GreA is a bacterial transcription elongation factor, and the target here is the version from Teredinibacter turnerae. The binder is a minibinder of 65 residues.

Target sequence: MTTRFDTWMTARWRRELEANLSSLPDTDAAELRTRLASATVVDNDDIMGGRVQFGSLVTVFSIDEEEEQSFQIVSSDESLSGRGLLDQRSPLAQALFGAREGEVVRVLLQNGSNCDYEVTHINVPV

Starting binder sequence: SKLEKEKAKARWKFDQRMRILRRLDASGDTSESTRDLKFKILLKGMKENPEFVALYNKGKAEASQ

Backbone model:
């Protein structure tokens, strides 16, 4: 599947980017408008709790590190804006899509080893 | 104390290993990937506690009664 980078965008991130338009020179604002026009906005109401999807709040247990992690799956640019955000293009997010609570997903690391995660909780954002 | 926190963490990890192994057993999934995952978890448990496999097998036998 060859898709354009970051087709999905949270409604929160769209509002943030739109707020920044007024502070940018016209040439930079034009680039940002192009990005906004190409995105499909996912509102909190579009996010279901049954399976991991874009925008889900997910808690995983890393079987290899034996630690819990919680994050929201968001666009790559939004993932750089704060803590607790997982880039939807990351190997972990890609492996998580479609998973149910209790399901274990396997992520292939750059070094060729596997990292396994159990989905312990899937929530919708508030 | 530091020591008490470390002991609590070790007990928590032990519980997670057992919980996950029990869930995998209950799933009925006999695939190679599931067997590989169980083996990895058993090895991690054995490194920390040499009696881990015996405790797992004891609990498995009791659950099947």
């Amino acid at each position: 599947m060859t898709t354009r980078f970051d087709t999905w965008m949270t409604a929160r991130w769209r509002r943030e980017l739109e707020a920044n338009l007024s502070s940018l020179p016209d040439t930079d604002a034009a680039e940002l408008r192009t990005r906004l026009a190409s995105a499909t906005v996912v509102d909190n109401d579009d996010i279901m709790g049954g399976r991991v999807q874009f925008g889900s709040l997910v808690t995983v247990f890393s079987i290899d590190e034996e630690e819990e992690q919680s994050f929201q799956i968001v666009s790559s640019d939004e993932s750089l804006s704060g803590r607790g955000l997982l880039d939807q293009r990351s190997p972990l997010a890609q492996a998580l899509f479609g998973a149910r609570e209790g399901e274990v997903v396997r992520v292939l690391l750059q070094n060729g080893s596997n990292c396994d995660y159990e989905v312990t909780h899937i929530n919708v954002p508030v | 104390s530091k020591l008490e926190k470390e002991k609590a963490k070790a007990r928590w990890k032990f519980d997670q290993r057992m919980r996950i192994l029990r869930r995998l057993d209950a799933s009925g999934d006999t695939s190679e990937s599931t067997r590989d995952l169980k083996f990895k978890i058993l090895l991690k448990g054995m490194k920390e506690n040499p009696e881990f496999v015996a405790l797992y097998n004891k609990g498995k036998a009791e659950a099947s009664q």

The site lies mostly on the target's β-strands. Phe61, Val104 and the loop residue Ile63 offer hydrophobic surface, with Gly102 nearby. The rest is polar and largely acidic: Asp64, Glu66, Glu68, Asp116 and Glu118, along with Arg106, Asn114 and Thr120. The binder meets this surface with two helices.

All structures and changes in binding described here come from computation, not from measurement. Each mutant carries one replacement in the binder and is compared with the incumbent, the best design up to that point.

## Mutant 1: Asp36Leu

Asp36, on the binder's second helix, forms a salt bridge with the target's Arg106. With leucine in its place, the mutant scores about level with the starting design, which remains the incumbent. Leu36 makes no lasting contact with the target, so the bridge seems to contribute little, as is common for ion pairs exposed to water.

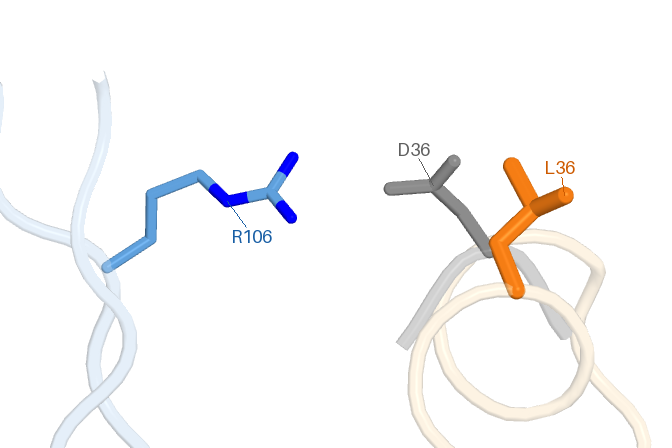
Asp36Leu near Arg106, with the old side chain in gray, the new one in orange and target residues in blue. Here and below, any dashes link polar atoms that lie close in one sampled model; the description keeps to bonds found in a majority of the models.

## Mutant 2: Arg23Trp

On the first helix, Arg23 rests against the target's Gly102 and pairs with its Glu118. Tryptophan here is predicted to be very harmful and is not kept. The mutant cannot be placed on the target with confidence, so there are no new contacts to read. A bulky, rigid ring may be a poor fit for this polar spot.

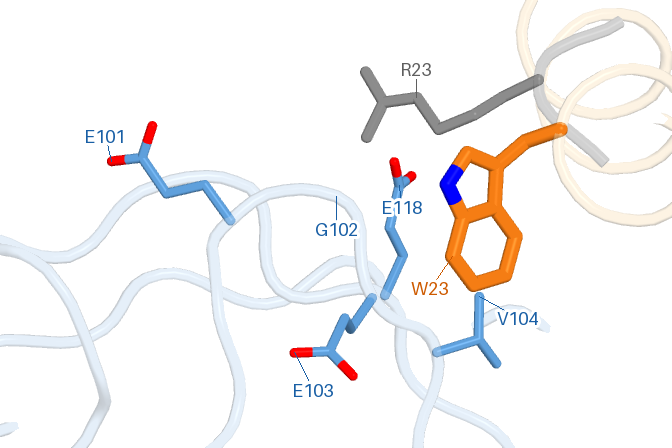
Arg23Trp with the target's Glu101, Gly102, Glu103, Val104 and Glu118.

## Mutant 3: Leu37Gly

Leu37, on the second helix, lies against the target's Ile63, Val104 and Asp116. The glycine mutant scores far below the incumbent, and no reliable bound arrangement emerges. Glycine removes the side chain that covers this hydrophobic patch and also tends to destabilize helices; either could account for the loss.

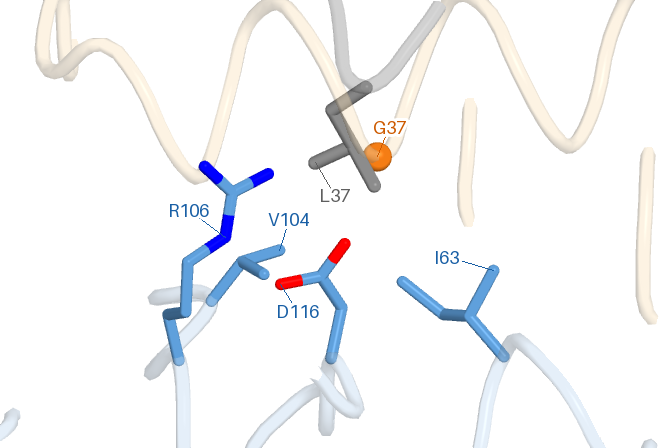
Leu37Gly with the target's Ile63, Val104, Arg106 and Asp116.

## Mutant 4: Arg19Val

Arg19 reaches from the first helix to form a salt bridge with the target's Glu118. Predicted affinity is much lower with valine, and the position of the binder becomes uncertain. Valine is short, uncharged and less suited to a helix, so the result may reflect the missing ion pair, a weaker helix or both.

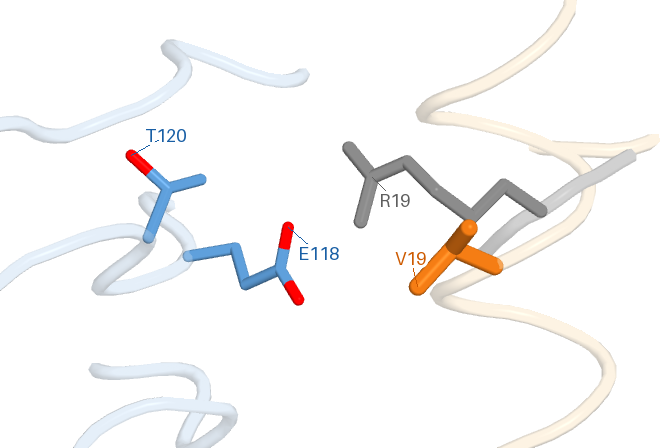
Arg19Val with the target's Glu118 and Thr120.

## Mutant 5: Leu43Glu

Leu43 sits on the second helix and has no persistent contact with the target. The glutamate mutant outperforms the starting design in silico and becomes the incumbent. Glu43 makes no steady contact either, and the bridge from the binder's Asp36 to the target's Arg106 disappears, so the contacts do not explain the gain. Perhaps glutamate steadies the helix among the binder's nearby lysines.

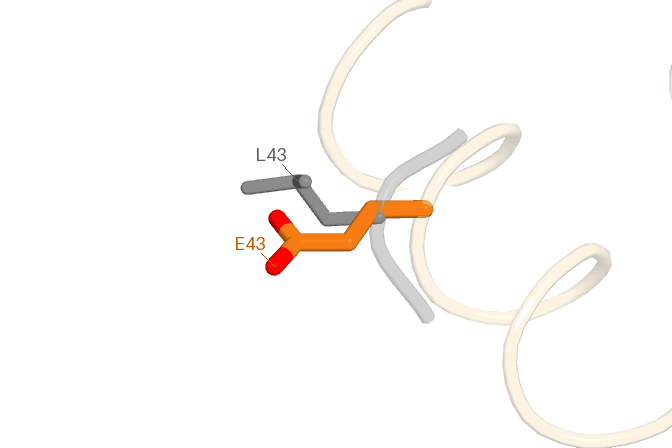
Leu43Glu, with no target residue close enough to be drawn.

## Mutant 6: Lys13Ala

In the incumbent, which now carries Glu43, Lys13 of the first helix leans on the target's Glu66. Shortening it to alanine is predicted to be harmful, and the lysine stays. Ala13 only grazes Glu66. The binder's Lys44 also stops packing against the target's Asp64, while its Glu48 moves away from the like-charged Glu66. Lysine's reach probably helps seat the binder along this acidic edge.

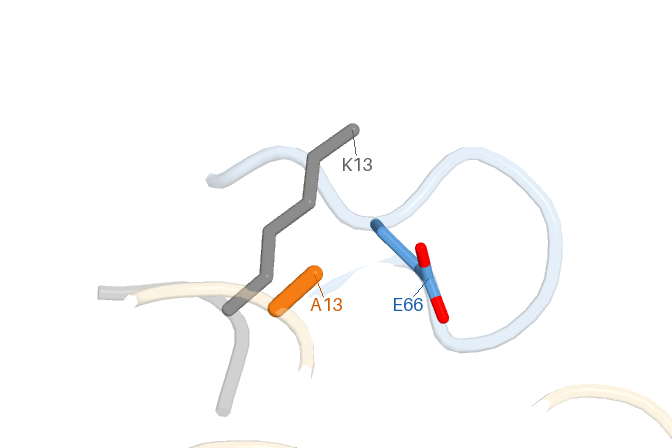
Lys13Ala beside the target's Glu66.

## Mutant 7: Leu37Ile

This replacement puts an isomer in place of Leu37, the binder residue over the target's Ile63, Val104 and Asp116. The mutant is superior by the score and takes over as incumbent, carrying both Glu43 and Ile37. Isoleucine keeps the contacts with Val104 and Asp116 but gives up Ile63, and the binder's Asp36 regains its bridge to the target's Arg106. Branching closer to the backbone may fit this patch more snugly at the same hydrophobic volume.

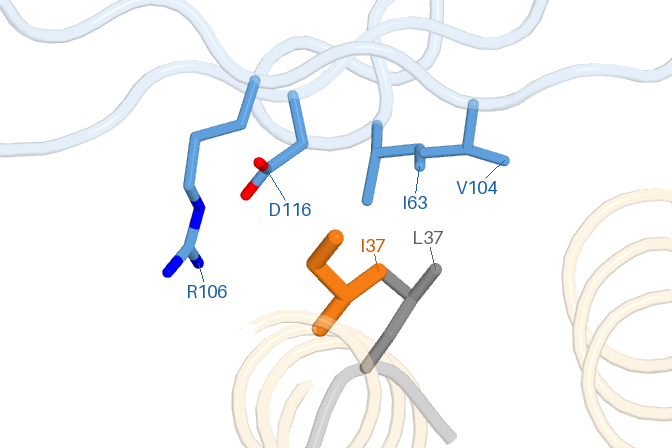
Leu37Ile with the target's Ile63, Val104, Arg106 and Asp116.

## Mutant 8: Lys13Arg

Binder Lys13, which lies against the target's Glu66, is exchanged for the other strongly basic residue. The mutant scores below the incumbent and is dropped. Arg13 hardly reaches Glu66, and the binder's Ile37 loses the target's Val104. Since alanine and arginine both weaken the Glu66 contact, the fit of the lysine chain seems to matter, and positive charge alone is not enough.

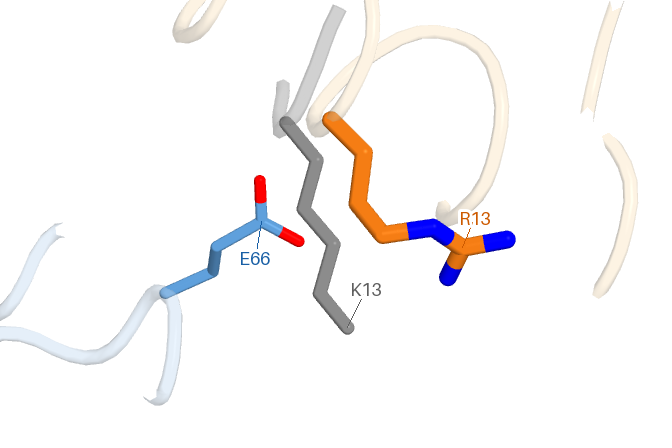
Lys13Arg beside the target's Glu66.

## Mutant 9: Trp12Phe

Trp12, on the first helix, spans the target's Phe61 and Glu68. Phenylalanine underperforms it in silico, so tryptophan is retained. The smaller ring still meets Phe61 but no longer Glu68, which suggests that the broader indole is useful because it covers both.

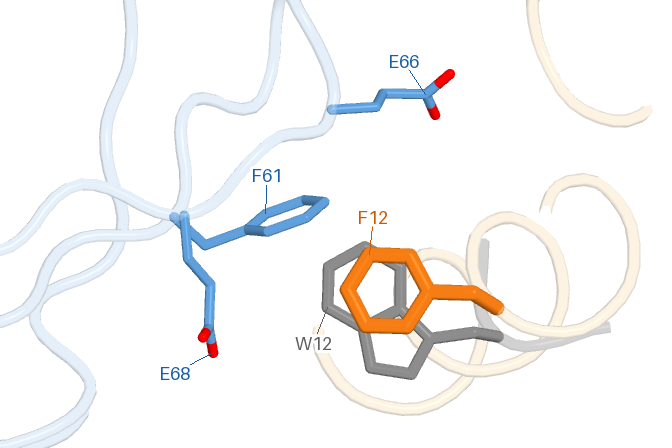
Trp12Phe with the target's Phe61, Glu66 and Glu68.

## Mutant 10: Ile41Phe

From the second helix, Ile41 makes a hydrophobic contact with the target's Ile63. With phenylalanine, predicted affinity is far lower. Phe41 touches both Ile63 and Glu66, and the binder's Ile37 now reaches Ile63 too. However, binder Lys40 loses its packing against target Asp64 and its hydrogen bond to the Asn114 backbone, and binder Lys44 loses its bond to the Asp64 backbone. The larger ring appears to gain contact at the cost of displacing its neighbors.

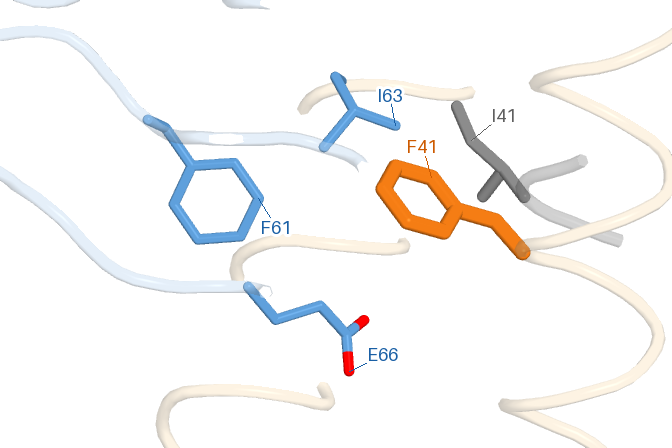
Ile41Phe with the target's Phe61, Ile63 and Glu66.

## Mutant 11: Asp36Glu

Binder Asp36, paired with the target's Arg106 in the incumbent, is lengthened by one methylene group. The replacement is predicted to be harmless but brings no gain, and aspartate stays. Glu36 forms the same salt bridge. Taken with the earlier leucine, this points to a tolerant position.

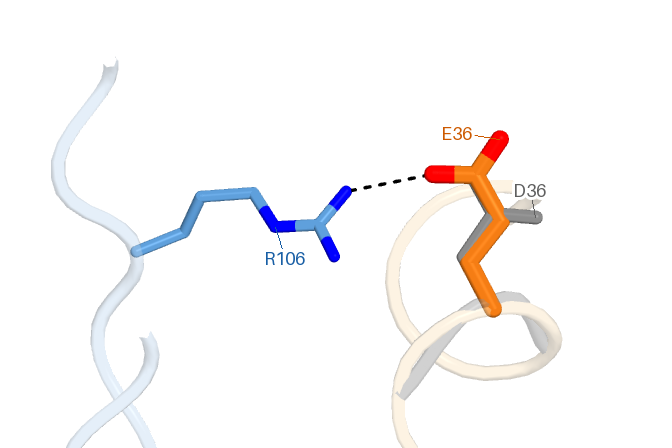
Asp36Glu beside the target's Arg106.

## Mutant 12: Lys40Arg

Lys40, on the second helix, forms salt bridges with the target's Asp64 and Asp116, packs against Asp64 and donates a hydrogen bond to the backbone of Asn114, all close to the like-charged Arg106. The arginine mutant is far inferior by the score.

Arg40 keeps both bridges and remains near Arg106, but loses the packing and the hydrogen bond. Elsewhere, binder Ile20 leaves target Glu118, and binder Lys44 leaves Glu66 while gaining a bond to the Ile63 backbone. The broad guanidinium group probably cannot sit where lysine's compact amine does.

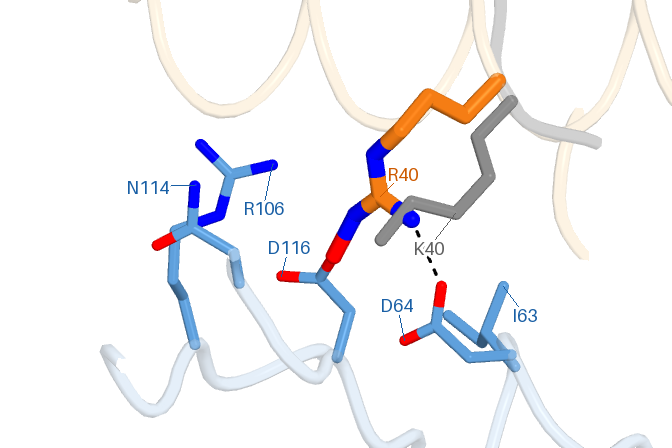
Lys40Arg with the target's Ile63, Asp64, Arg106, Asn114 and Asp116.

## Mutant 13: Ile37Gln

Binder Ile37 covers the target's Val104 and Asp116. Glutamine in its place scores far below the incumbent. Gln37 lies against Asp116 and hydrogen bonds to it, but lets go of Val104. Leucine, isoleucine, glycine and glutamine together suggest that this position needs hydrophobic bulk, for which a new hydrogen bond is no substitute.

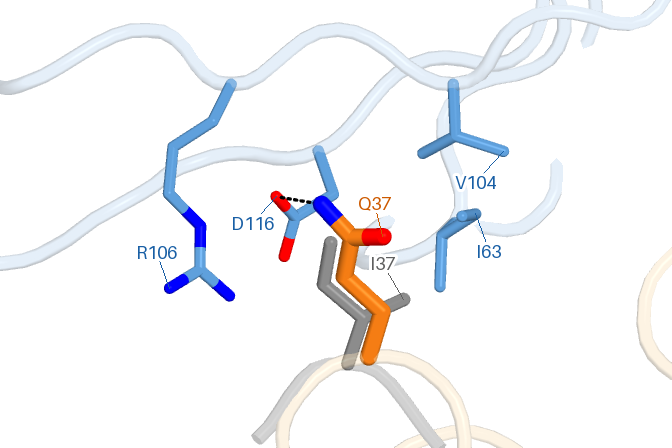
Ile37Gln with the target's Ile63, Val104, Arg106 and Asp116.

## Mutant 14: Arg23Leu

Leucine replaces binder Arg23, which touches the target's Gly102 and bridges to its Glu118. Predicted affinity is lower, and the incumbent stands. Leu23 rests against both residues without an ion pair. Three other binder contacts with the target vanish: Ile20 with Glu118, Ile37 with Val104 and Lys40 with the Asn114 backbone. A nonpolar group pressed against a carboxylate may be shifting the whole binder.

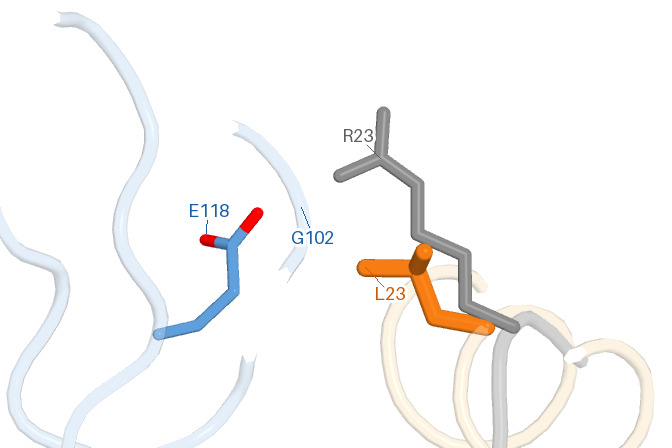
Arg23Leu with the target's Gly102 and Glu118.

## Mutant 15: Arg23Asn

The same arginine, with its contacts to the target's Gly102 and Glu118, now gives way to a small polar residue. This mutant is roughly equal to the incumbent by the score and does not displace it. Asn23 only brushes Glu118, so the salt bridge looks dispensable. The trouble with tryptophan and leucine more likely comes from the hydrophobic bulk they introduce.

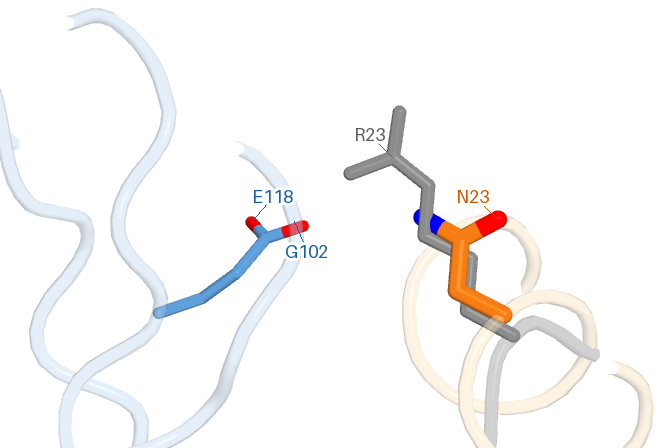
Arg23Asn with the target's Gly102 and Glu118.

## Mutant 16: Arg23Ile

Here the β-branched isoleucine takes the place of binder Arg23 beside the target's Gly102 and Glu118. It underperforms arginine in silico by a wide margin. Ile23 presses against Glu118, binder Trp12 and Lys13 lose target Glu68 and Glu66 respectively, and binder Ile37 slides from Val104 to Ile63. Again a hydrophobic residue here seems to unsettle distant contacts, and branching may leave it less room to adjust than leucine has.

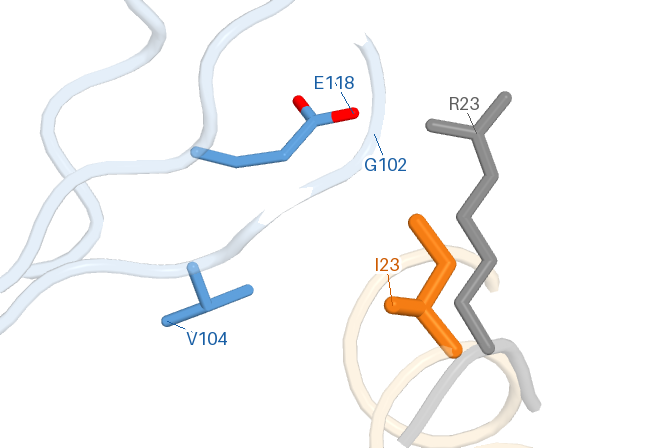
Arg23Ile with the target's Gly102, Val104 and Glu118.

## Mutant 17: Gln16Leu

Gln16, on the first helix, lies against the ring of the target's Phe61. Leucine is predicted to be strongly harmful, and the complex has no dependable geometry. That leaves the cause unclear, though glutamine's unbranched shape or its polar tip may be needed. An aromatic neighbor does not guarantee that a more hydrophobic side chain will help.

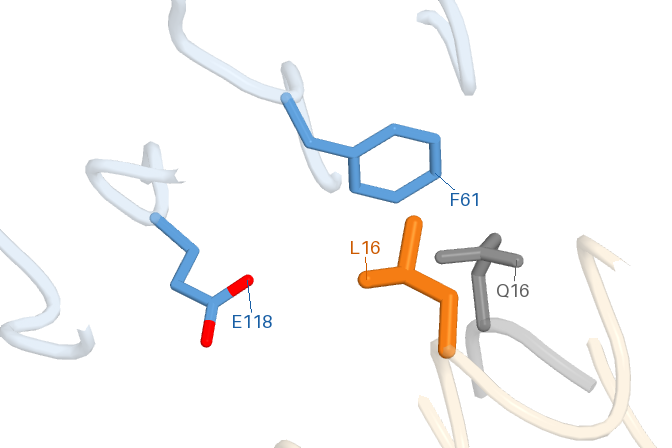
Gln16Leu with the target's Phe61 and Glu118.

## Mutant 18: Lys40Ser

Binder Lys40, which links the target's Asp64, Asp116 and Asn114 backbone, is cut back to serine. The mutant scores far below the incumbent. Ser40 holds no steady contact. Binder Ile37 loses target Val104, and binder Lys44 stops packing against Asp64 and Glu66, though it gains a bond to the Ile63 backbone. Alongside the arginine result, this suggests that the site needs both the charge and the slender shape of lysine.

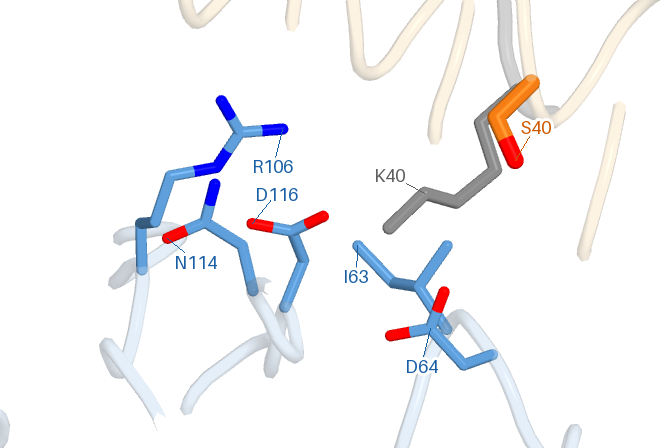
Lys40Ser with the target's Ile63, Asp64, Arg106, Asn114 and Asp116.

## Mutant 19: Ile20Val

Ile20, on the first helix, touches the target's Phe61, Ile63 and Glu118. Trimming it to valine leaves predicted affinity about the same, and isoleucine is kept. Val20 retains Phe61 and Glu118 but not Ile63. Binder Trp12 gains contact with target Glu66, while binder Lys40 loses its bond to the Asn114 backbone. Slightly less bulk seems tolerable here, and that bond alone probably does not explain the importance of Lys40.

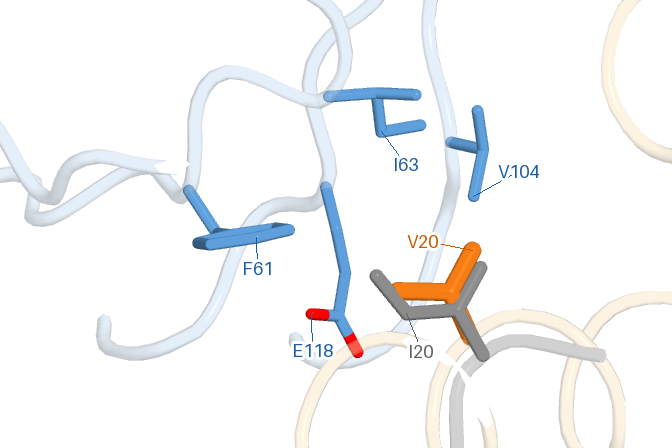
Ile20Val with the target's Phe61, Ile63, Val104 and Glu118.

## The final design

The best design overall is mutant 7, which combines Leu43Glu and Leu37Ile.

Final binder sequence: SKLEKEKAKARWKFDQRMRILRRLDASGDTSESTRDIKFKILEKGMKENPEFVALYNKGKAEASQ

It scores far above the starting design, and its interface is predicted with confidence. Most of the original contacts remain. In addition, binder Leu24 meets target Val104, binder Ser33 meets target Arg106, and binder Lys40 has the contacts with Asp64 and the Asn114 backbone described above.

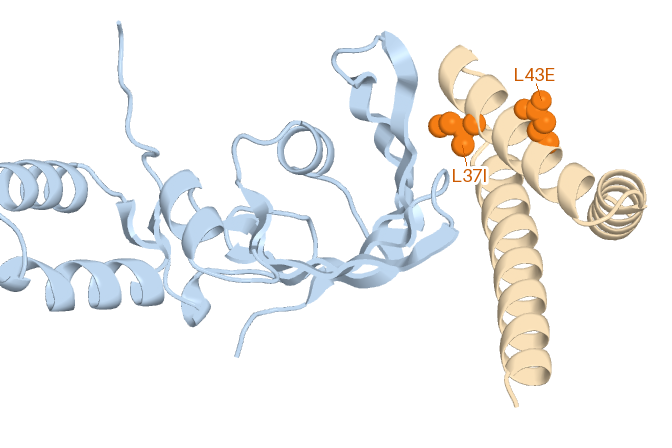
The whole final complex, with the target in pale blue, the binder in pale orange and the side chains that differ from the start as orange spheres.

## What this target wants from a binder

The predictions favor a closely fitted hydrophobic center. On the binder, that means isoleucine at 37 over the target's Val104, a compact aliphatic residue such as isoleucine at 41 against Ile63, and isoleucine or valine at 20 against Phe61. Tryptophan at 12 and glutamine at 16 complete the cover of Phe61.

Around that center, they favor particular basic residues facing the target's acids: lysine at 40 between Asp64 and Asp116, lysine at 13 against Glu66, and arginine at 19 toward Glu118. Binder position 23 accepts arginine or asparagine, position 36 is permissive, and position 43, away from the target, does better with glutamate than leucine.

The changes predicted to weaken binding, and so to be avoided, are hydrophobic residues at 23, glycine or glutamine at 37, an aromatic ring at 41, a smaller ring at 12, leucine at 16 and valine at 19. The same goes for shortening the lysines at 13 and 40 or swapping them for arginine, since in these models the shape of a side chain counts as well as its charge.